Designing a helical minibinder against the terminase small subunit

A long, mostly helical surface poses an awkward chemical problem. On the terminase small subunit, oily side chains alternate with amides and charges, so a binder must cover the former without stranding the latter away from water.

The target sequence is: MRKKTELAWERQPGESEEAYEAFTDYYKNPKRSQKKTAKAVGKSEALIYRWSVRWHWSERAREYDNALVREDYLATIDEIRKMNRKQAVIGVLLQTKGVAALQKLKPEKLNAKELIQFLIQGTNIERRARLSDVSIQNKKKAQEESSTEYADDGLSAALETAAKKVWKQ

The starting binder is: SKTKKAIKSKFKKSEKFQKEIQELEEKIEDNESSGGSNSETLKLRLQLSQVIDKLINLLVSILFMILDS

Predicted structure:
């Protein structure tokens, strides 16, 4: 029987409610130990040991830890993507307003050297954001491909094409 | 004027952020070319984005001062 949605830290077929409650205490604690879990659930250490062997607690807890790390990595990628998009928009705004200011510049207010630096900084912000988004999208695709859930190649290509279209304009 | 002097001071501060950005970009390039950890490179890219946000806030402040003067 195929298990498409079952996660290692979810209750397994045949795992009693009692054993699973103990496992829940175990894997959610970063400083986990069988002794701590035995005390927390009011069971003997011998019983906790037998459950840990029977239900593969160490391996399932490790998979939970790995999932948390992967989740944090993907969340960081999404945060950077949001920052890239905002920074590209504001970079364009700085360029547009900088050009308008140059056209109306009075000598006593600001010298041209400073306005030129302002335009250069706006351009660099936009270009850095666009280049970073390409790199970050590639890292997101690579991370998703390393998981057990594989995305369709046709879908991935379509999303990349759409993103390129939006960013090129 | 006091406004023009304040704008010039903010531009000088922006040069410090630009140097930090360049240093972070060099670290990212070094990590990627040496086969460094993807997690470390991602942390550096987050730091880079955060410094760019500080630069943006400074440049927006300058823009409003120019528009008000």
């Amino acid at each position: 029987m195929r298990k498409k949605t079952e996660l290692a830290w979810e209750r397994q077929p045949g795992e009693s409610e009692e054993a699973y409650e103990a496992f829940t205490d175990y894997y959610k604690n970063p400083k986990r130990s069988q002794k701590k879990t035995a005390k927390a659930v009011g069971k003997s250490e011998a019983l906790i040991y037998r459950w840990s062997v029977r239900w593969h607690w160490s391996e399932r807890a490790r998979e939970y830890d790995n999932a948390l790390v992967r989740e944090d990595y993907l969340a960081t990628i999404d945060e950077i993507r949001k920052m890239n998009r905002k920074q590209a928009v504001i970079g364009v705004l700085l360029q547009t307003k900088g050009v308008a200011a140059l056209q109306k510049l009075k000598p006593e207010k600001l010298n041209a050297k400073e306005l030129i630096q302002f335009l250069i900084q706006g351009t660099n912000i936009e270009r850095r954001a666009r280049l970073s988004d390409v790199s970050i999208q590639n890292k997101k695709k690579a991370q998703e491909e390393s998981s057990t859930e594989y995305a369709d190649d046709g879908l991935s290509a379509a999303l990349e094409t759409a993103a390129k279209k939006v960013w090129k304009q | 004027s006091k406004t023009k002097k304040a704008i010039k001071s903010k531009f000088k501060k922006s040069e410090k952020f630009q140097k930090e950005i360049q240093e972070l970009e060099e670290k990212i390039e070094d990590n990627e070319s040496s086969g460094g950890s993807n997690s470390e490179t991602l942390k550096l890219r987050l730091q880079l984005s955060q410094v760019i946000d500080k630069l943006i806030n400074l440049l927006v402040s300058i823009l409003f001062m120019i528009l008000d003067s």

Residues named here with numbers up to 69 are the binder's, and higher numbers are the target's. Every structure and every verdict on binding comes from computation, with no experiment behind it.

The binder begins with two helices. The first runs from the target's Lys109 past Phe118 to Lys139, and the second returns from Tyr73 past Gln87 to Leu110. Each design is made from, and compared with, the reference, meaning the best design so far.

My guess, from the computation, is that I7Q/L42Y greatly weakens binding. In the reference, Ile7 rests on the target's Leu110, and Leu42 lies against Tyr73, Thr76, Ile77 and Ile80. The variant has no reliable pose. Either a polar amide facing leucine or a bulky ring at 42 could be responsible.

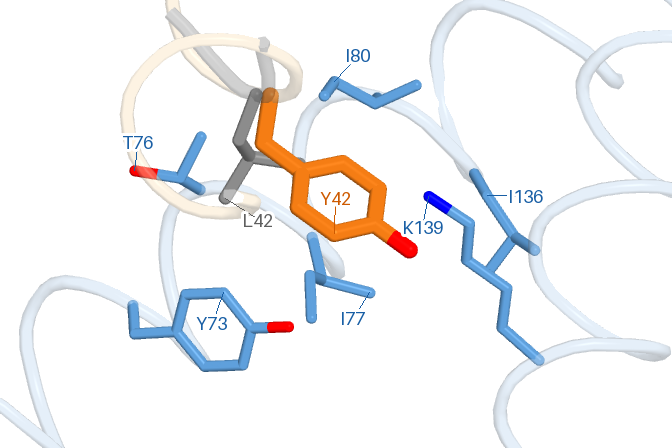
L42Y is shown with the target's Tyr73, Ile77, Ile80 and nearby residues, with the old side chain gray, the new one orange and the target blue. Throughout, dashed lines are the polar contacts of just the one model drawn; the description keeps to bonds found in a majority of the models.

Predicted binding after I66F is worse than that of the reference. Ile66, late in the second helix, touches Leu110, whereas the ring lies against Asn111, Glu114 and Leu115. The distant salt bridge from Glu32 to Lys139 also disappears, suggesting that the larger side chain shifts the binder's seating.

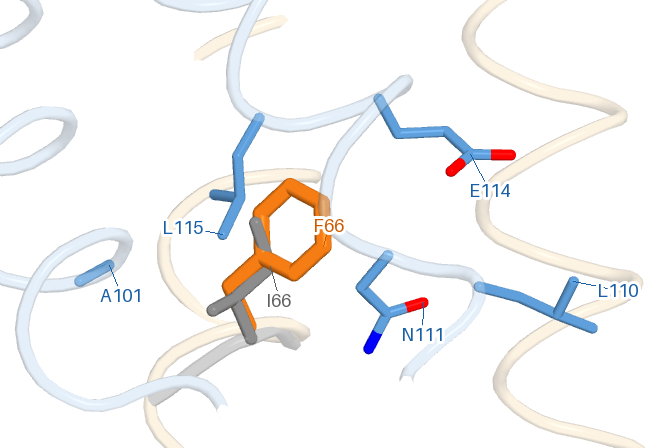
I66F is shown with the target's Leu110, Asn111, Glu114 and Leu115.

Assessed against the target, E25Q/L55M is predicted to bind less strongly than the reference. Glu25 in the first helix pairs with Arg128, and Leu55 in the second covers Ile125. Glutamine gives up the charge and methionine is more flexible, but without a dependable pose I cannot separate their effects.

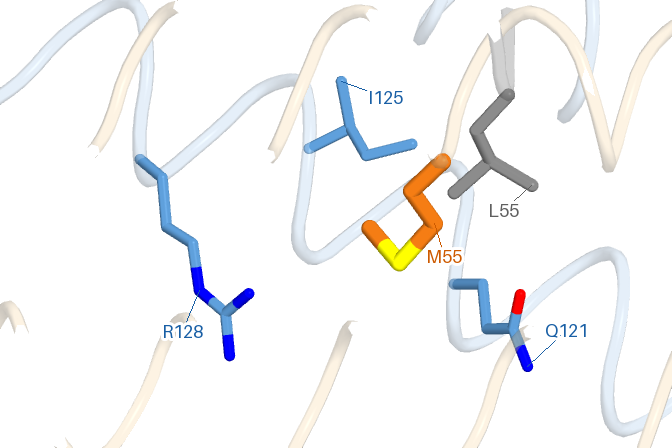
L55M is shown with the target's Gln121, Ile125 and Arg128.

The prediction is that D53G weakens binding. Asp53, midway along the second helix, hydrogen-bonds to Gln87. Glycine has no side chain to do so and tends to loosen helices, either of which may explain why no clear pose emerges.

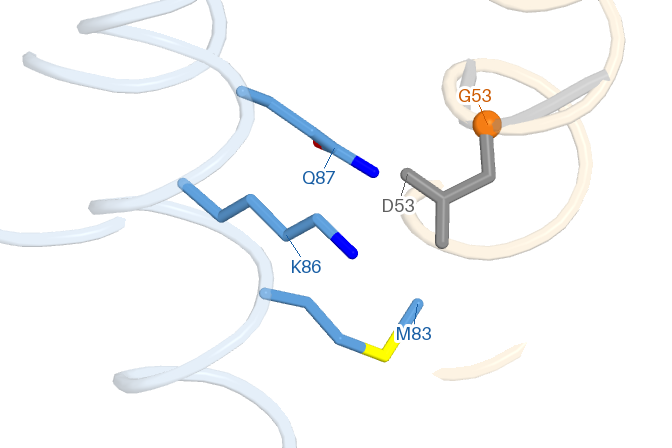
D53G is shown with the target's Met83, Lys86 and Gln87.

After S14D/E32Q/L42M, computed binding is on par with the reference. Asp14 keeps serine's hydrogen bond to Gln121, while neutral Gln32 loses the salt bridge to Lys139. Met42 retains leucine's partners and also reaches Ile136 and Lys139. Gains and losses may cancel, or each may be minor.

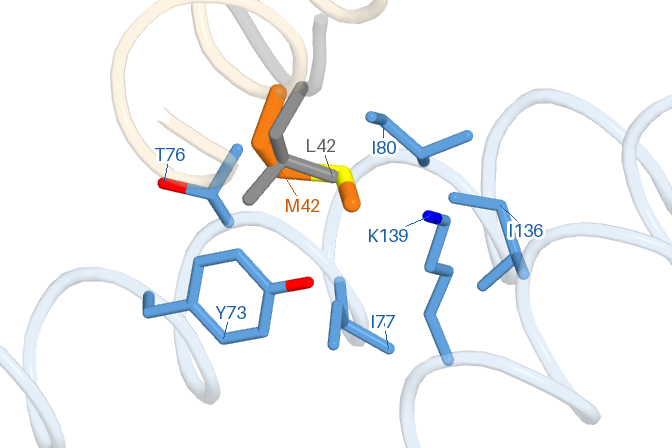
L42M is shown with the target's Tyr73, Ile80, Ile136, Lys139 and nearby residues.

The S39L/I62V variant is expected to bind the target more strongly than the reference. Position 39, early in the second helix, only grazes Tyr73 as either residue, and the smaller Val62 still meets Phe118. Gln50 gains contact with Met83, but these modest changes do not really explain the result. Both replacements carry forward into a new reference.

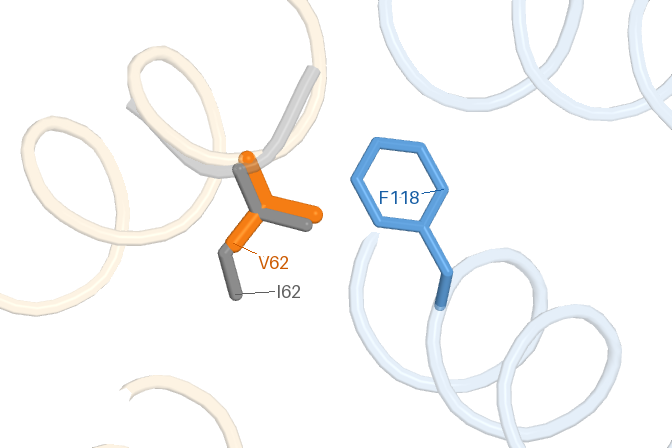
I62V is shown with the target's Phe118.

I expect E25G/Q50N/V60I to weaken binding greatly. Glycine removes the charge facing Arg128, asparagine shortens the side chain lying on Met83, and isoleucine enlarges one that skims Ile90 and Leu94. No trustworthy pose results. Losing Glu25 has now twice accompanied a setback, though never alone.

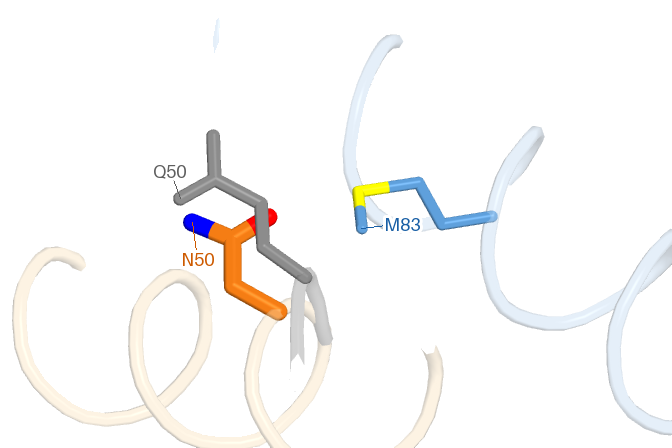
Q50N is shown with the target's Met83.

Modelled binding after S14G is far worse than that of the reference. Ser14 only brushes Gln121 in this reference, and glycine makes no lasting contact. Lys4 also loses its hydrogen bond to the Pro107 backbone. Since aspartate was tolerated here, I suspect that glycine unsettles the first helix.

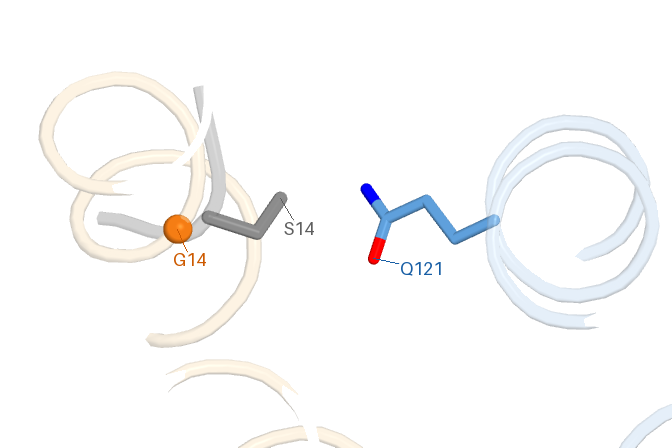
S14G is shown with the target's Gln121.

Tested by computation, K8Y binds much less strongly than the reference. Lysine and tyrosine both make only glancing contact with Glu114, so the contacts explain little. Perhaps the positive charge helps near that carboxylate even without a close pairing.

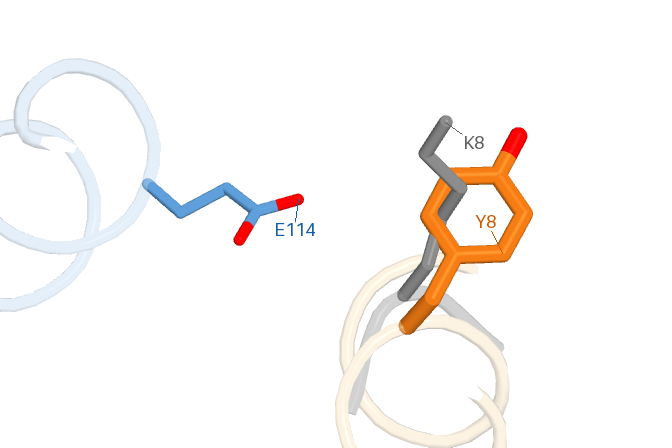
K8Y is shown with the target's Glu114.

My guess is that F11S/R45N/S69Y greatly weakens predicted binding. Phe11 in the first helix covers Glu114 and Phe118, whereas serine holds neither. Asn45 removes a positive charge near Lys139 but hardly reaches Ile80, and terminal Tyr69 loses serine's faint contacts. Uncovering Phe118 is a plausible cost, though it is not isolated.

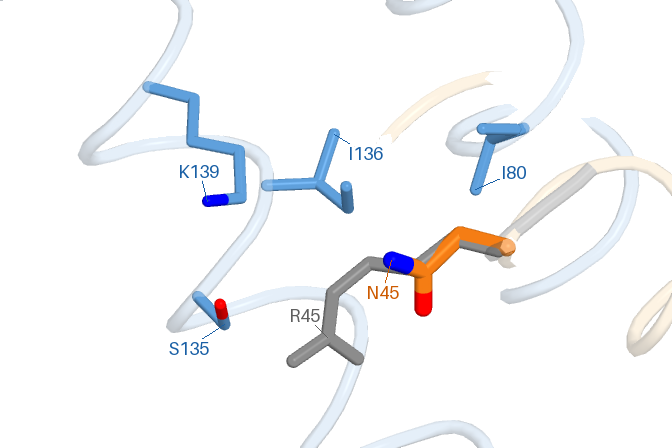
R45N is shown with the target's Ile80, Ser135, Ile136 and Lys139.

Binding after K4L/L63H is predicted to fall below that of the reference. Lys4 hydrogen-bonds to the Pro107 backbone and lies against Glu108. Leucine cannot make that bond and settles on Leu110, which Ile7 leaves. His63 keeps leucine's partners, Lys97 and Phe118, but is more polar. Either replacement could be costly.

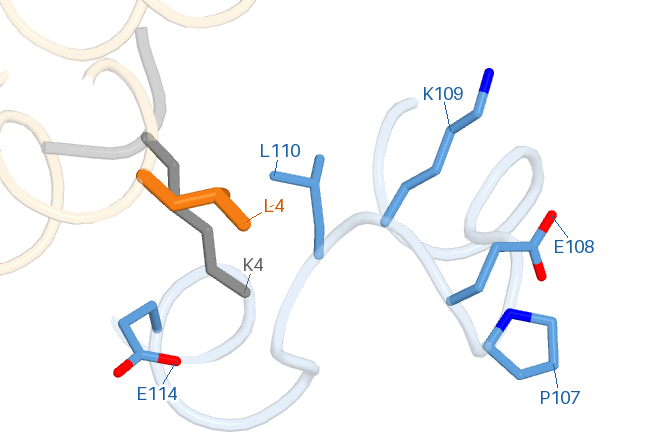
K4L is shown with the target's Pro107, Glu108, Lys109, Leu110 and Glu114.

Against the target, S49N is predicted to bind more strongly than the reference. Ser49, in the second helix, touches Met83 and hydrogen-bonds to Gln87 through the backbone. Asparagine keeps these contacts and adds hydrogen bonds to Asn84 and Gln87. An amide both donates and accepts, which probably suits these neighboring amides. This single replacement carries forward into the reference.

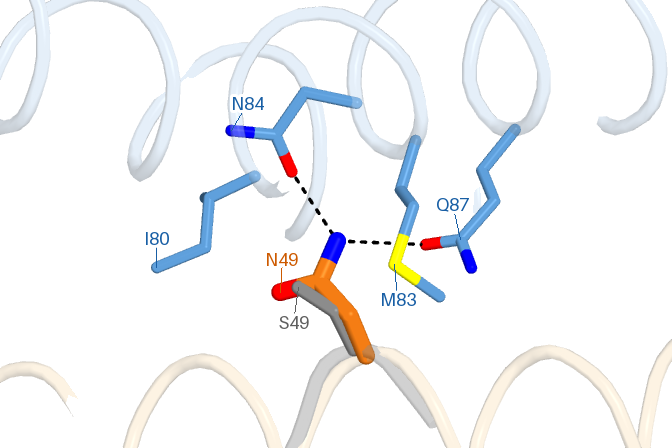
S49N is shown with the target's Ile80, Met83, Asn84 and Gln87.

The model suggests that K4E/F11M/I52T greatly weakens binding. Lys4 lies against Lys109, Phe11 against Glu114 and Phe118, and Ile52 against Gln87 and Ile125. The variant reverses a charge, removes a ring and makes a central side chain smaller and more polar. Its pose is too uncertain to assign blame.

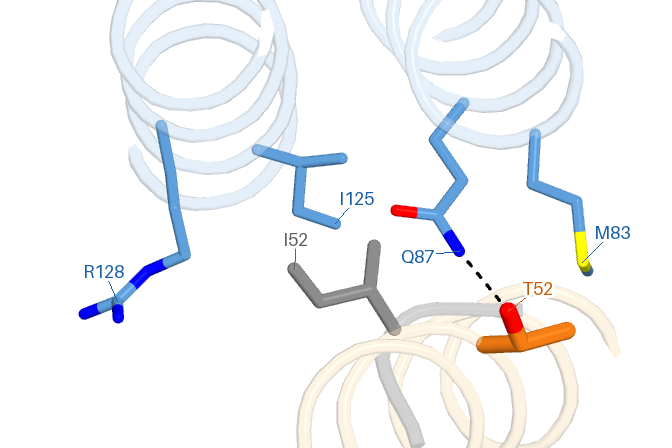
I52T is shown with the target's Met83, Gln87, Ile125 and Arg128.

Computed binding after F11M/L42V/R45Q is better than that of the reference. Met11 keeps phenylalanine's partners and adds Gln117. Val42 retains Tyr73 and Thr76 but releases Ile77 and Ile80. Where Arg45 made only faint contacts, Gln45 lies on Ile80 and hydrogen-bonds to Ser132, so the two positions may complement each other. All three replacements enter the reference. Methionine is evidently acceptable at 11, which turns suspicion for the previous result toward K4E or I52T.

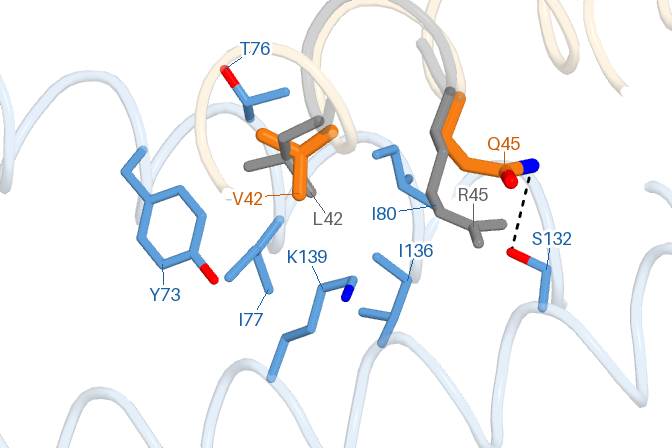
L42V and R45Q are shown with the target's Tyr73, Thr76, Ile80, Ser132 and nearby residues.

The K4Q/I66F variant is expected to bind about as strongly as the reference. Lys4 hydrogen-bonds to the Pro107 backbone and Asn111, while Gln4 engages only Asn111. Phe66 trades Leu110 for Glu114, Leu115 and Phe118. The ring that hurt earlier is tolerated here, perhaps because its surroundings have changed.

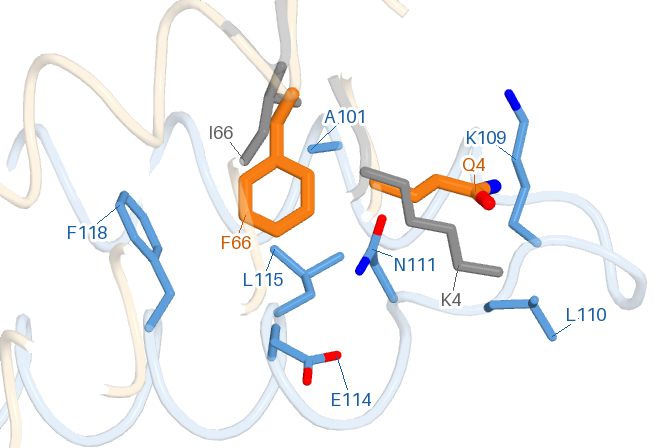
K4Q and I66F are shown with the target's Leu110, Asn111, Leu115, Phe118 and nearby residues.

I expect E15N/S37P to leave binding roughly unchanged. Position 15 has no persistent target contact before or after. Proline at 37, in the connecting loop, just brushes Tyr73, which serine did not. Both positions seem peripheral.

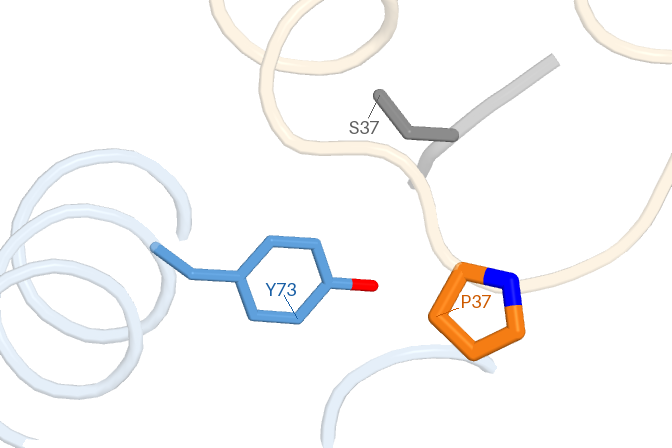
S37P is shown with the target's Tyr73, with the old binder laid onto the new pose.

After N38P/D53N, predicted binding matches that of the reference. Pro38, at the start of the second helix, has less contact with Tyr73 than asparagine does. Asn53 preserves the hydrogen bond to Gln87. Set beside the glycine result, this suggests that 53 needs a polar side chain but no charge.

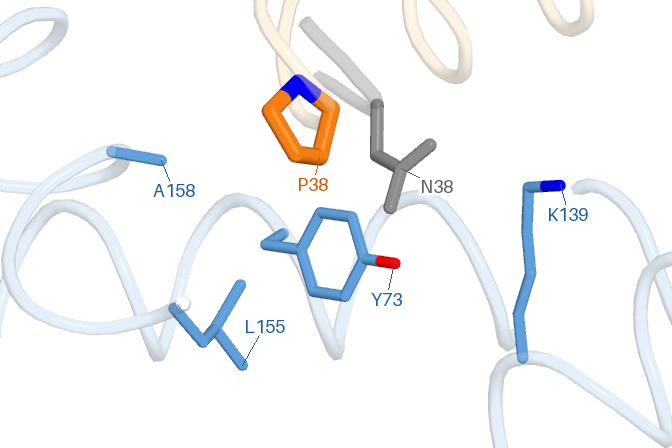
N38P is shown with the target's Tyr73, Lys139, Leu155 and Ala158.

Assessed in the model, Q18E/V60I/I66F binds about as strongly as the reference. In the first helix, Glu18 exchanges glutamine's hydrogen bond to Gln121 for a salt bridge to Arg128. Ile60, like valine, only skims Leu94, and Phe66 leaves Leu110 for Leu115 and Phe118. New partners apparently just substitute for old ones.

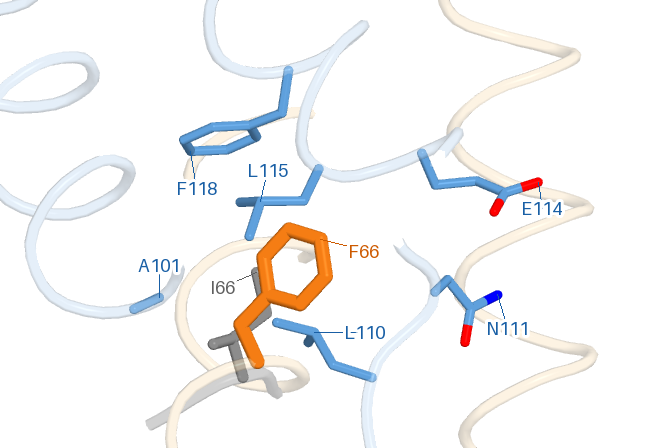
I66F is shown with the target's Leu110, Leu115, Phe118 and nearby residues.

My guess is that Q18E/D53N leaves predicted binding about the same. Glu18 again turns from Gln121 to Arg128, and Asn53 keeps aspartate's bond to Gln87. Met11, Ser14 and Glu15 gain hydrogen bonds to Gln117. Exposed polar contacts must compete with water, which may be why they bring no clear gain.

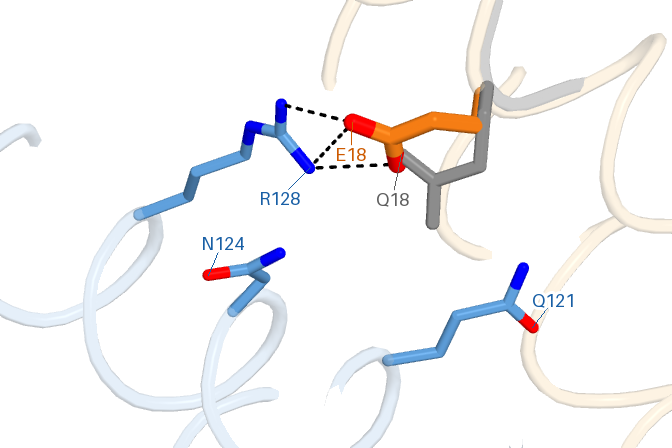
Q18E is shown with the target's Gln121, Asn124 and Arg128.

The best design overall carries F11M/S39L/L42V/R45Q/S49N/I62V. It is predicted to bind far better than the starting binder, and its interface is modelled with confidence.

Its sequence is: SKTKKAIKSKMKKSEKFQKEIQELEEKIEDNESSGGSNLETVKLQLQLNQVIDKLINLLVSVLFMILDS

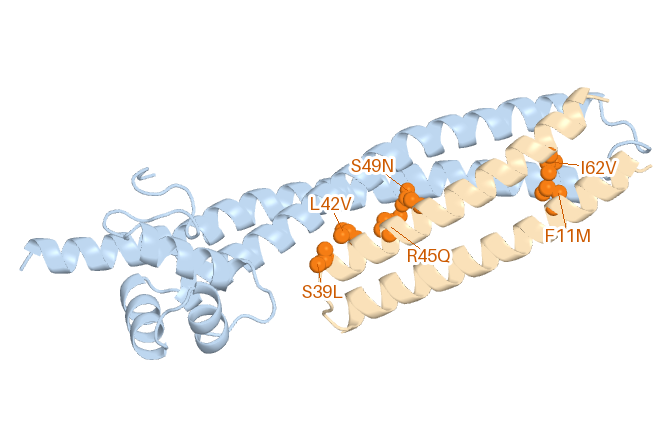
The final complex is shown with the target pale blue, the binder pale orange and the side chains that differ from the start as orange spheres.

For this target, the predictions favor a nonpolar stripe along the binder's second helix. Val42 and Leu46 cover the region from Tyr73 to Ile80, Ile52, Leu55 and Ile56 meet Ile125, and Leu59, Val62 and Leu63 gather around Phe118. Ile7 and Ile66 cover Leu110, and position 11 appears to need a sizable nonpolar side chain, methionine or phenylalanine. Several of these positions, including 46, 56 and 59, are never varied, so their importance is inferred from contacts alone.

They also favor well-placed polar groups within that stripe. Asn49 facing Asn84 and Gln87 is the clearest case, because it helps on its own. Aspartate or asparagine serves at 53, and Gln45 beside Ile80 and Ser132 belongs to a favored combination. Along the first helix, the modelled preference is for Glu25 opposite Arg128, Lys8 near Glu114, and lysine or glutamine at 4.

The predictions argue against glycine at 14 or 53 and tyrosine at 8, while phenylalanine at 66 brings no gain in any setting tried. With less certainty, since these changes come in groups, they discourage removing the charge at 25, putting tyrosine at 42, and making 7, 11, 52 or 63 polar.